The target is a DUF6978 family protein from Paenibacillus, possibly just one domain of it. The site spans helical stretches and their neighbouring loops, mixing hydrophobic side chains with charged ones.

Target sequence: MLSQDEVDYLLSLIKILTDSKGIKLPIPGESLELQLHGKDDREKFIIDVNRKGTINVKKCTFQTRHQKSIVLLRLDLSGSPHRNPNGDVIQCPHLHIFKEGYGTSWAYPIDDKIFSDVDNLAQALKDFLLYNHVEEPYPAIMQIQTLI

Starting antibody Fv: VH: EVQLQESGPSLVKPSQTLSLTCSVTGDIFIGYQLSWIRKFPGNKLEYMGYITLIGITYYHPSLKSRISITRDTSKNQHYLQLSSVTTEDTATYYCANYPLYYWGEGTLVTVSA VL: DIVLTQSPATLSVTPGDSVSLSCRASQSISDYLHWYQQKSHESPRLLIKYATTLVSGIPSRFSGSGSGTDFTLSINSVETEDFGMYFCQQSFTRPRTFGGGTKLEIK

Predicted complex (target, then binder):
Amino acid sequence: MLSQDEVDYLLSLIKILTDSKGIKLPIPGESLELQLHGKDDREKFIIDVNRKGTINVKKCTFQTRHQKSIVLLRLDLSGSPHRNPNGDVIQCPHLHIFKEGYGTSWAYPIDDKIFSDVDNLAQALKDFLLYNHVEEPYPAIMQIQTLI
Amino acid sequence: EVQLQESGPSLVKPSQTLSLTCSVTGDIFIGYQLSWIRKFPGNKLEYMGYITLIGITYYHPSLKSRISITRDTSKNQHYLQLSSVTTEDTATYYCANYPLYYWGEGTLVTVSA
Amino acid sequence: DIVLTQSPATLSVTPGDSVSLSCRASQSISDYLHWYQQKSHESPRLLIKYATTLVSGIPSRFSGSGSGTDFTLSINSVETEDFGMYFCQQSFTRPRTFGGGTKLEIK
Repeated sequence: MLSQDEVDYLLSLIKILTDSKGIKLPIPGESLELQLHGKDDREKFIIDVNRKGTINVKKCTFQTRHQKSIVLLRLDLSGSPHRNPNGDVIQCPHLHIFKEGYGTSWAYPIDDKIFSDVDNLAQALKDFLLYNHVEEPYPAIMQIQTLI
Repeated sequence: EVQLQESGPSLVKPSQTLSLTCSVTGDIFIGYQLSWIRKFPGNKLEYMGYITLIGITYYHPSLKSRISITRDTSKNQHYLQLSSVTTEDTATYYCANYPLYYWGEGTLVTVSA
Repeated sequence: DIVLTQSPATLSVTPGDSVSLSCRASQSISDYLHWYQQKSHESPRLLIKYATTLVSGIPSRFSGSGSGTDFTLSINSVETEDFGMYFCQQSFTRPRTFGGGTKLEIK
């Protein structure tokens, strides 16, 4: 289990996408994993883009993970409200942030100046990459139109 | 509610060191990387550099011999030092988060003999 | 360094007019072009990021277009609060650079 100081360090690192090739957003029923590493550091990260189900194309989740088993940060663009450990209910879109002893059980409203177009998955991914200090420029992000 | 506020002297003599402080409140992810930007008379903007939470810096190549950006994480403060100033360094200095969503109010620094 | 050239330097209009401001890059910067507004005695305010994406809280009369080297900020039906300076800024490569600005003023 990571300490809060370790997580704060990992979140503060400038990160680099390992693959410079274009990013194809997942179609329904698929997910996308982006591999990253810390700039001037041996730490490795994964960002997951999750599109569950063939009929729900609006439910996307972005996650930053350390060593694939530990979620540091998760952006929920749509879906059910989240109940925090203190009982507060946080509507989507919201951001889950790792807290020592709680994992990602704490969620917060997003800053809508930072995440300015939550209905555009390509833009939301770009905003999430930037929020995680991923060094620009990014590979082209290609959106595949989903049929109902 | 993110707030950034610059502070420091408004008048500096040539050859001295310009020193400014940026105080940050609000979202902790906004404070992970802080930038300094200046606006010259005539409305030219220059991106001077940044510092991360763990002290990694980037400086504009034209300033690299004179600029220092440091931080005090216990105070949520970031500092700009620019040495050997001339009248050409007269500008309004801003701190801003990376990638420039939030800006401080700016502080005018005049360099004159 | 990537040079951003903004034109015109000054644009005089009457409230209600629609206007377009130009920013041209010395080399391709893909869509890594951002637009700021700065009113007198205020700090810059981000309007458009990545050439076309309107920032939350910015009026819908602002829009951006372009890619590569040629970019446009459009204001549909200028309001009195819109007068001031407009700057473009690129984040494609270091050092990050700003354009020289366009002053939007009342005719």

Numbering runs sequentially along each chain and follows no antibody scheme. All structures and outcomes here are computed, and none has been confirmed by experiment. Each design is built on and compared with the reference, the best design so far.

## Design 1: heavy-chain 33

Heavy-chain Q33L replaces a CDR-H1 glutamine that only grazes target I14 and H133. Predicted binding is stronger, and this design becomes the reference. The leucine packs against H133, probably because a branched hydrocarbon fits against the ring better than a polar amide does.

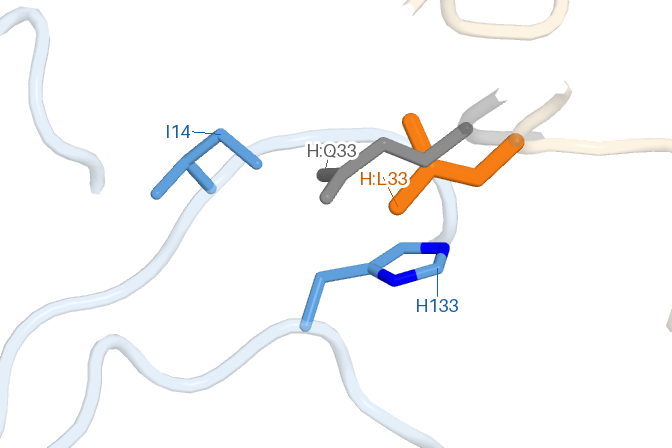
Heavy-chain Q33L beside target I14 and H133, with the old side chain gray, the new one orange and target residues blue. Each close-up shows one of several predicted models, with close polar atoms joined by dashes; some don't hold up in repeat predictions, and the text doesn't count them.

## Design 2: light-chain 92 and 94

Light-chain F92Y/R94K changes CDR-L3, where F92 rests on target P137 and R94 forms a salt bridge with target E135, close to the like-charged K39. The modelled interface improves, and both swaps are kept. The new residues have the same partners, while heavy-chain Y32 gains packing on target D8. These contacts neither explain the gain clearly nor single out either swap.

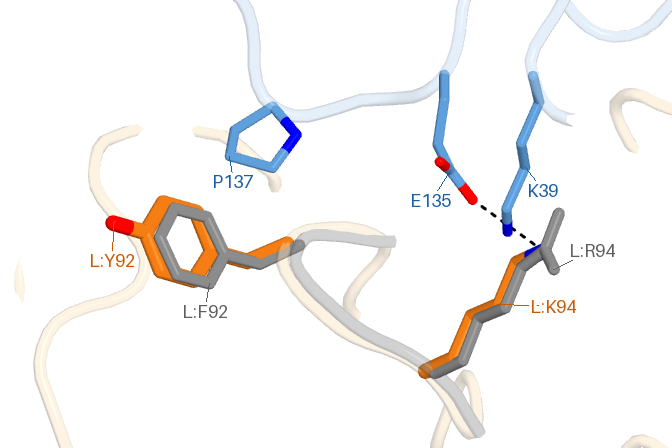
Light-chain F92Y/R94K with target K39, E135 and P137.

## Design 3: heavy-chain 53 and light-chain 50

Heavy-chain L53N comes with light-chain Y50L. The leucine packs on target D8 and S12; the tyrosine lies against Q123, K126 and E136 and hydrogen-bonds to E136. This design is predicted to bind more weakly. The asparagine hardly reaches its partners, and the new leucine retains only K126. Heavy-chain Y32 also loses target D8. Both swaps give up contact, so either could be responsible.

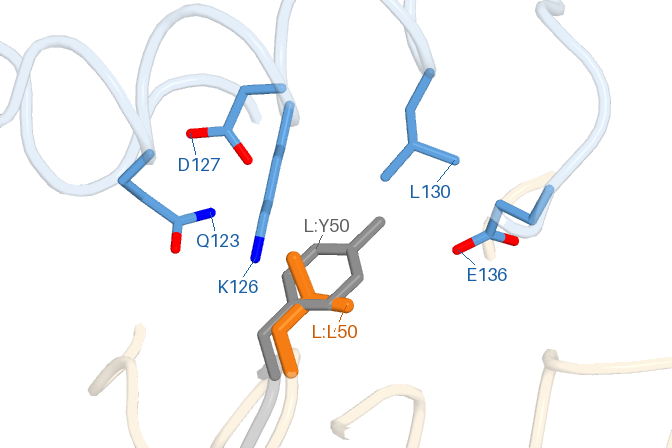
Light-chain Y50L with target Q123, K126, D127, L130 and E136.

## Design 4: heavy-chain 101 and light-chain 94

Heavy-chain Y101F removes the hydroxyl from a CDR-H3 ring lying on target K113 and I114, and light-chain K94R restores arginine where lysine pairs with target E135. Predicted binding is far weaker. The arginine keeps the salt bridge, but the phenylalanine holds only I114. Light-chain V55 also loses target K113, and heavy-chain Y32 loses D8. Looser packing around K113 may contribute, though this design cannot separate the swaps.

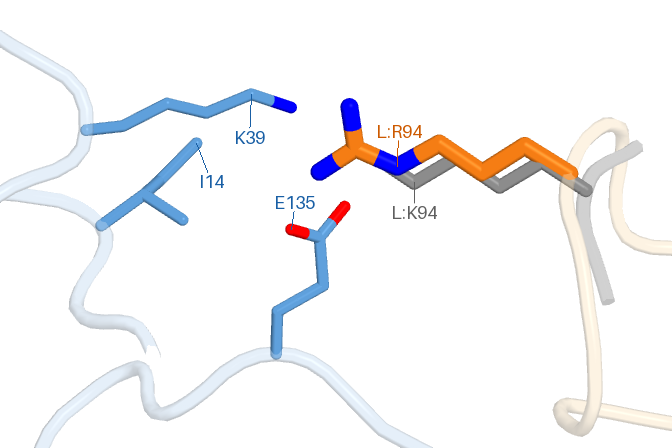
Light-chain K94R with target I14, K39 and E135.

## Design 5: heavy-chain 30 and 33

In heavy-chain I30L/L33N, the outgoing isoleucine just brushes target I114 and the outgoing leucine packs on H133. The modelled interface deteriorates. Yet L30 now packs on target I114 and Y131, and N33 adds a hydrogen bond to H133. The cost of burying an amide would fit the earlier preference for leucine over glutamine, but the swap at 30 could also be at fault.

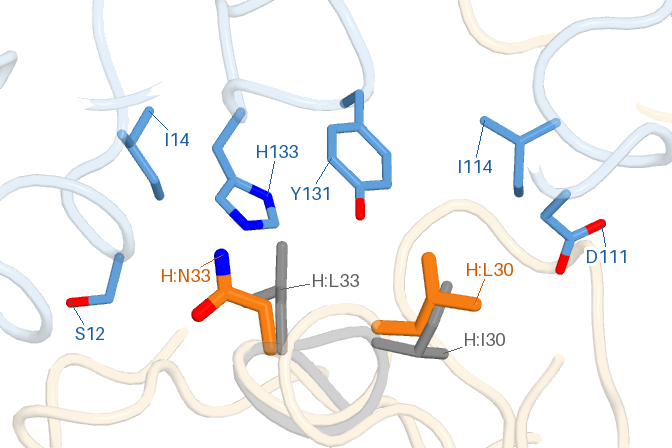
Heavy-chain I30L/L33N with target S12, I14, D111, I114, Y131 and H133.

## Design 6: light-chain 96

Light-chain R96K alters a CDR-L3 arginine that formed a salt bridge with target E136 at the start but only skims it in the reference. Predicted binding is about the same, and the reference stays. The lysine finds no steady partner, suggesting that the arginine was contributing little by this stage.

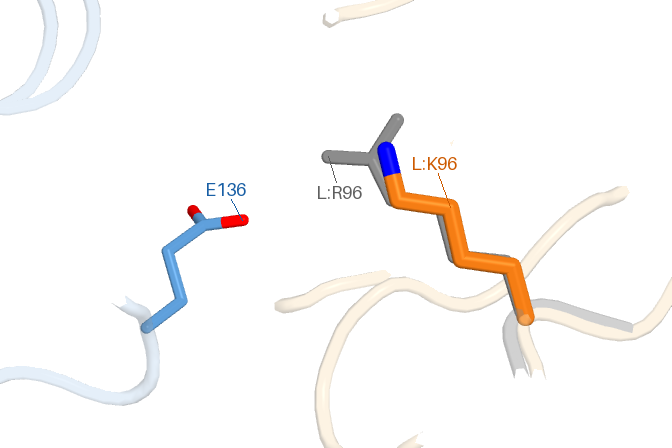
Light-chain R96K with target E136.

## Design 7: heavy-chain 101

Heavy-chain Y101F now appears alone, replacing the tyrosine on target K113 and I114. The design is predicted to bind more weakly. The ring keeps both partners, but CDR-H1 contacts shift: I30 gains target D8 and L11, while F29 loses L11 and Y32 trades D8 for I114. The hydroxyl seems to matter despite having no evident hydrogen bond to the target, perhaps by helping to seat the loops. The drop is smaller than in design 4, hinting that light-chain K94R added to that loss.

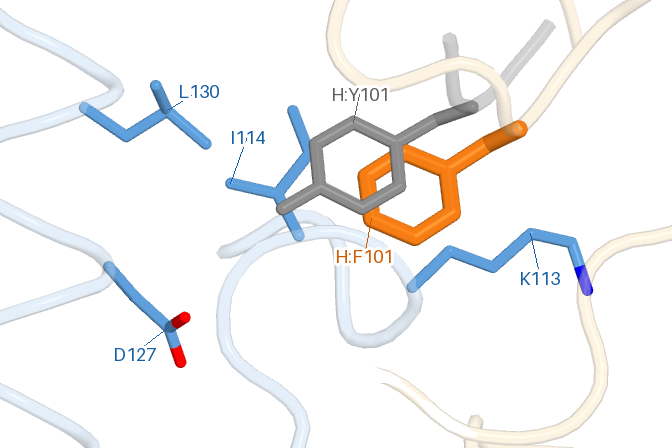
Heavy-chain Y101F with target K113, I114, D127 and L130.

## Design 8: light-chain 55

Light-chain V55E puts an acid in place of a CDR-L2 valine that packs on target K113. Predicted binding is weaker. The glutamate makes no salt bridge and only glances off target D112, K113, I114 and S116. A lysine offers a hydrocarbon stem as well as a charge, and valine plausibly uses that stem, whereas glutamate gives up the packing and brings negative charge near D112.

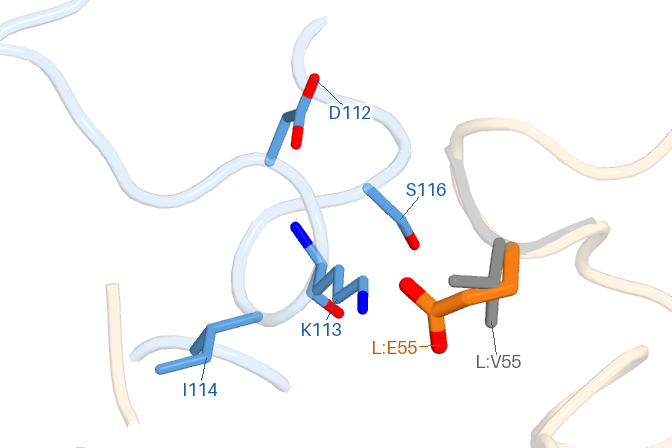
Light-chain V55E with target D112, K113, I114 and S116.

## Design 9: heavy-chain 33 and 101

Heavy-chain L33F/Y101G enlarges the residue on target H133 and removes the ring on K113 and I114. The modelled interface deteriorates sharply. F33 still packs on H133, but G101 scarcely meets K113, and light-chain V55 and heavy-chain Y32 lose target K113 and D8, respectively. Given the sensitivity of position 101, the missing ring is the likelier cause, although L33F is never tested alone.

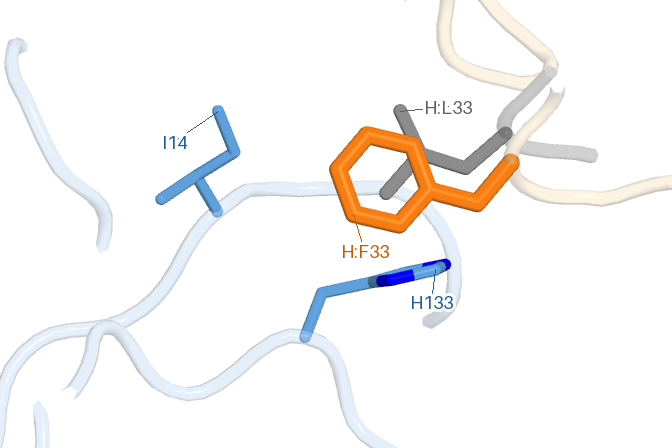
Heavy-chain L33F with target I14 and H133.

## Design 10: heavy-chain 52

Heavy-chain T52W places a large ring where a CDR-H2 threonine touches target I14. The result is weaker predicted binding. Tryptophan spreads over target S12, L13 and I14, so lost contact is no explanation. Its bulk may simply be awkward to accommodate against this loop.

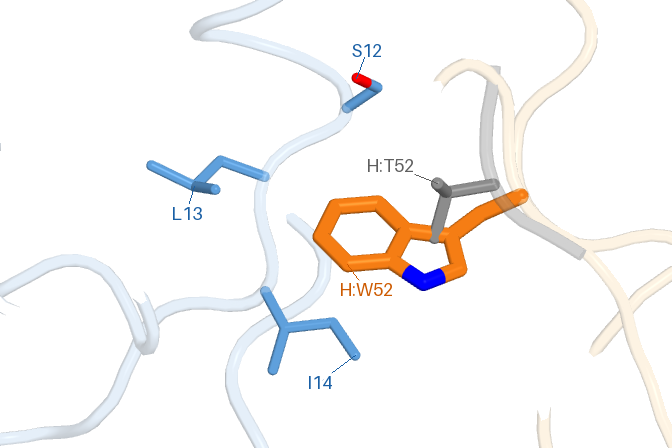
Heavy-chain T52W with target S12, L13 and I14.

## Design 11: heavy-chain 54 and 99

Heavy-chain I54G/P99G removes a CDR-H2 side chain resting on target Y9 and a CDR-H3 proline resting on L130. This design is predicted to bind more tightly and becomes the reference. Neither glycine makes much contact, and heavy-chain T52 lets go of target I14, but heavy-chain Y98 now packs on I14, L130 and H133. Extra room or backbone freedom may let that ring settle in, though the credit belongs to the pair.

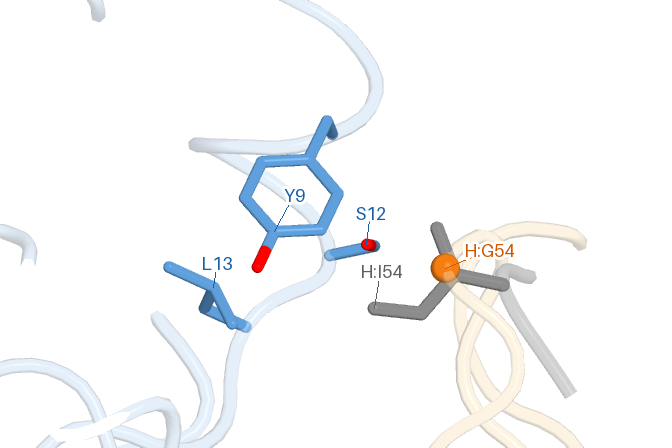
Heavy-chain I54G with target Y9, S12 and L13.

## Design 12: heavy-chain 50

Heavy-chain Y50S shrinks a CDR-H2 residue that packs on target I14. Predicted binding hardly changes, so the swap is not kept. Serine makes no lasting contact, but heavy-chain Y58 picks up target I14 and K39 and hydrogen-bonds to D40, which may make up for the lost ring.

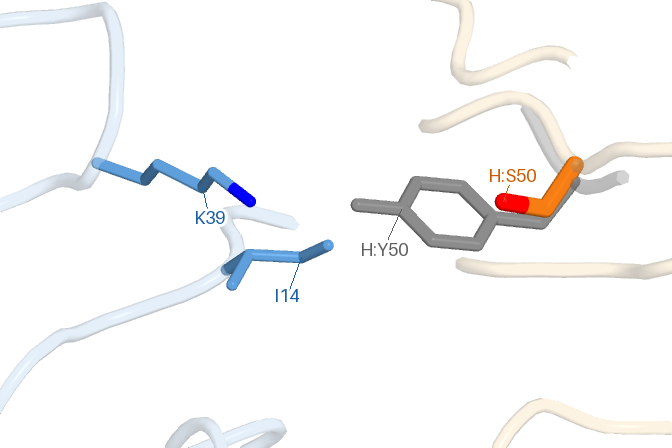
Heavy-chain Y50S with target I14 and K39.

## Design 13: light-chain 31 and 55

Light-chain D31S/V55M replaces a CDR-L1 aspartate salt-bridged to target K126 and the valine on K113. The modelled interface deteriorates. Methionine still packs on K113, while serine barely reaches K126. The lost charge pair is the simplest explanation, but methionine could also fit less well than valine.

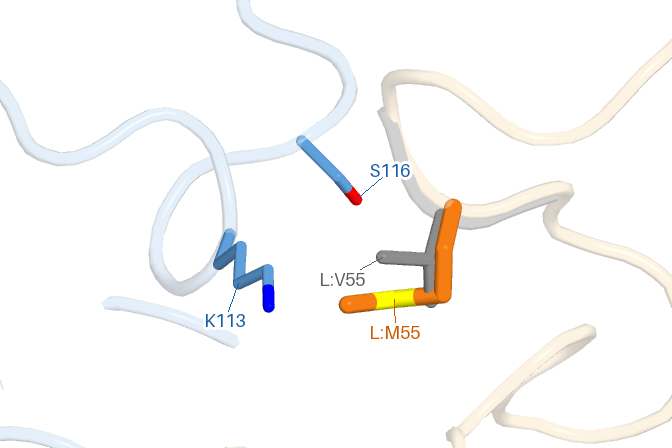
Light-chain V55M with target K113 and S116.

## Design 14: heavy-chain 33 and light-chain 32

Heavy-chain L33V shortens the residue on target I14 and H133. Alongside it, light-chain Y32I replaces a ring that packs on target E136 and P137 and hydrogen-bonds to the Y138 backbone. The design is predicted to bind about as tightly as the reference, which stands. Both new residues preserve the packing, though the hydrogen bond goes. That bond may be dispensable, or offset by heavy-chain Y32 and T52 gaining target H133 and I14, respectively.

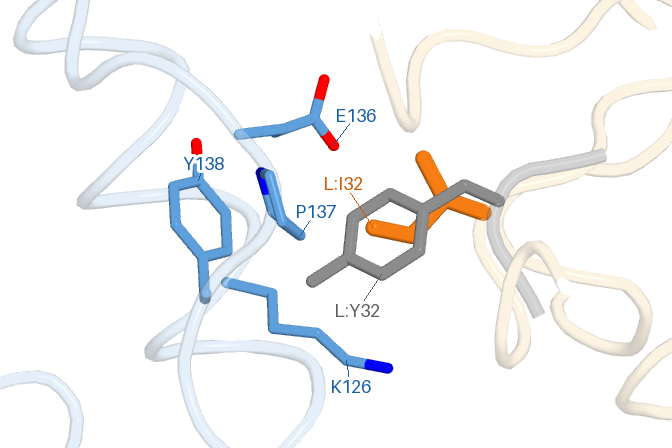
Light-chain Y32I with target K126, E136, P137 and Y138.

## Design 15: heavy-chain 98

Heavy-chain Y98H changes the ring lying on target I14, L130 and H133. The modelled interface is essentially unchanged, and tyrosine stays. Histidine keeps L130 and H133, while contact with I14 passes from heavy-chain 98 and L33 to T52. A smaller ring apparently suffices when another residue covers I14.

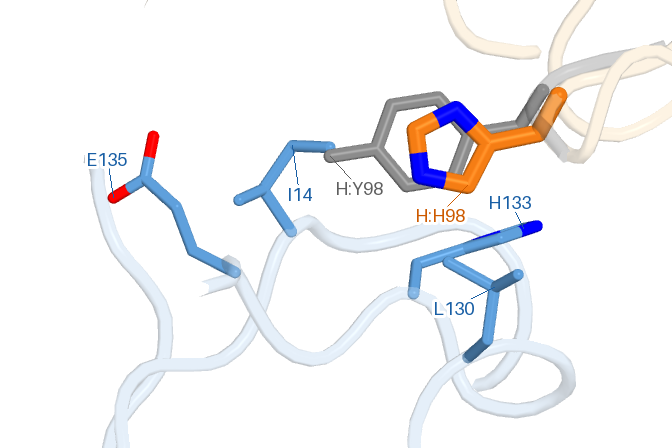
Heavy-chain Y98H with target I14, L130, H133 and E135.

## Design 16: light-chain 92

Light-chain Y92F takes the hydroxyl off the ring on target P137. Predicted binding stays about level, and the reference holds. Phenylalanine packs on the proline too, so the hydroxyl appears unimportant. This points to R94K as the useful swap in design 2, although the background has since changed.

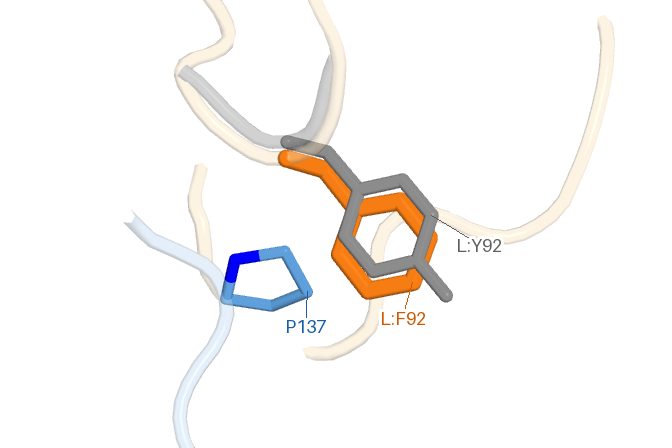
Light-chain Y92F with target P137.

## The resulting antibody

The best overall is design 11, carrying heavy-chain Q33L/I54G/P99G and light-chain F92Y/R94K. It is predicted to bind far more tightly than the starting antibody, and its interface is modelled with confidence.

Final sequence: VH: EVQLQESGPSLVKPSQTLSLTCSVTGDIFIGYLLSWIRKFPGNKLEYMGYITLGGITYYHPSLKSRISITRDTSKNQHYLQLSSVTTEDTATYYCANYGLYYWGEGTLVTVSA VL: DIVLTQSPATLSVTPGDSVSLSCRASQSISDYLHWYQQKSHESPRLLIKYATTLVSGIPSRFSGSGSGTDFTLSINSVETEDFGMYFCQQSYTKPRTFGGGTKLEIK

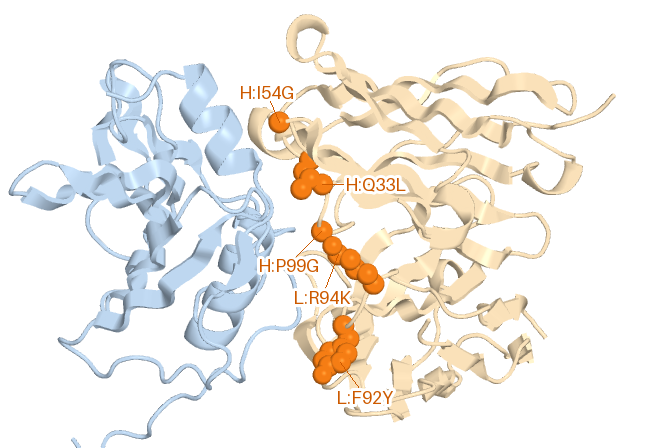
The final complex, with the target pale blue, the binder pale orange and side chains that differ from the start as orange spheres.

## What this target wants

The predictions favor a heavy chain that covers the target's nonpolar surfaces. Heavy-chain 33 suits a modest aliphatic residue against target H133, 98 a tyrosine or histidine against L130 and H133, and 101 specifically tyrosine against K113 and I114. Glycines at heavy-chain 54 and 99 are favored as a pair. Heavy-chain F29 on target L11, L73 and Y131, Y32 on D8, and Y102 on D111 also carry the modelled interface, though none is varied.

For the light chain, the predictions favor keeping the polar network: D31 with target K126, Y50 with E136, and the untested K49 with D127. Lysine seems preferable to arginine at light-chain 94, between target E135 and K39. Light-chain 55 suits valine against target K113, and 92 accepts either aromatic tried against P137.

The changes to avoid, by these predictions, are tryptophan at heavy-chain 52, an acid at light-chain 55, losing the tyrosine at heavy-chain 101 and, probably, an amide at heavy-chain 33. Extra contacts alone are an unreliable guide here, since added bulk can weaken predicted binding and removing side chains can strengthen it.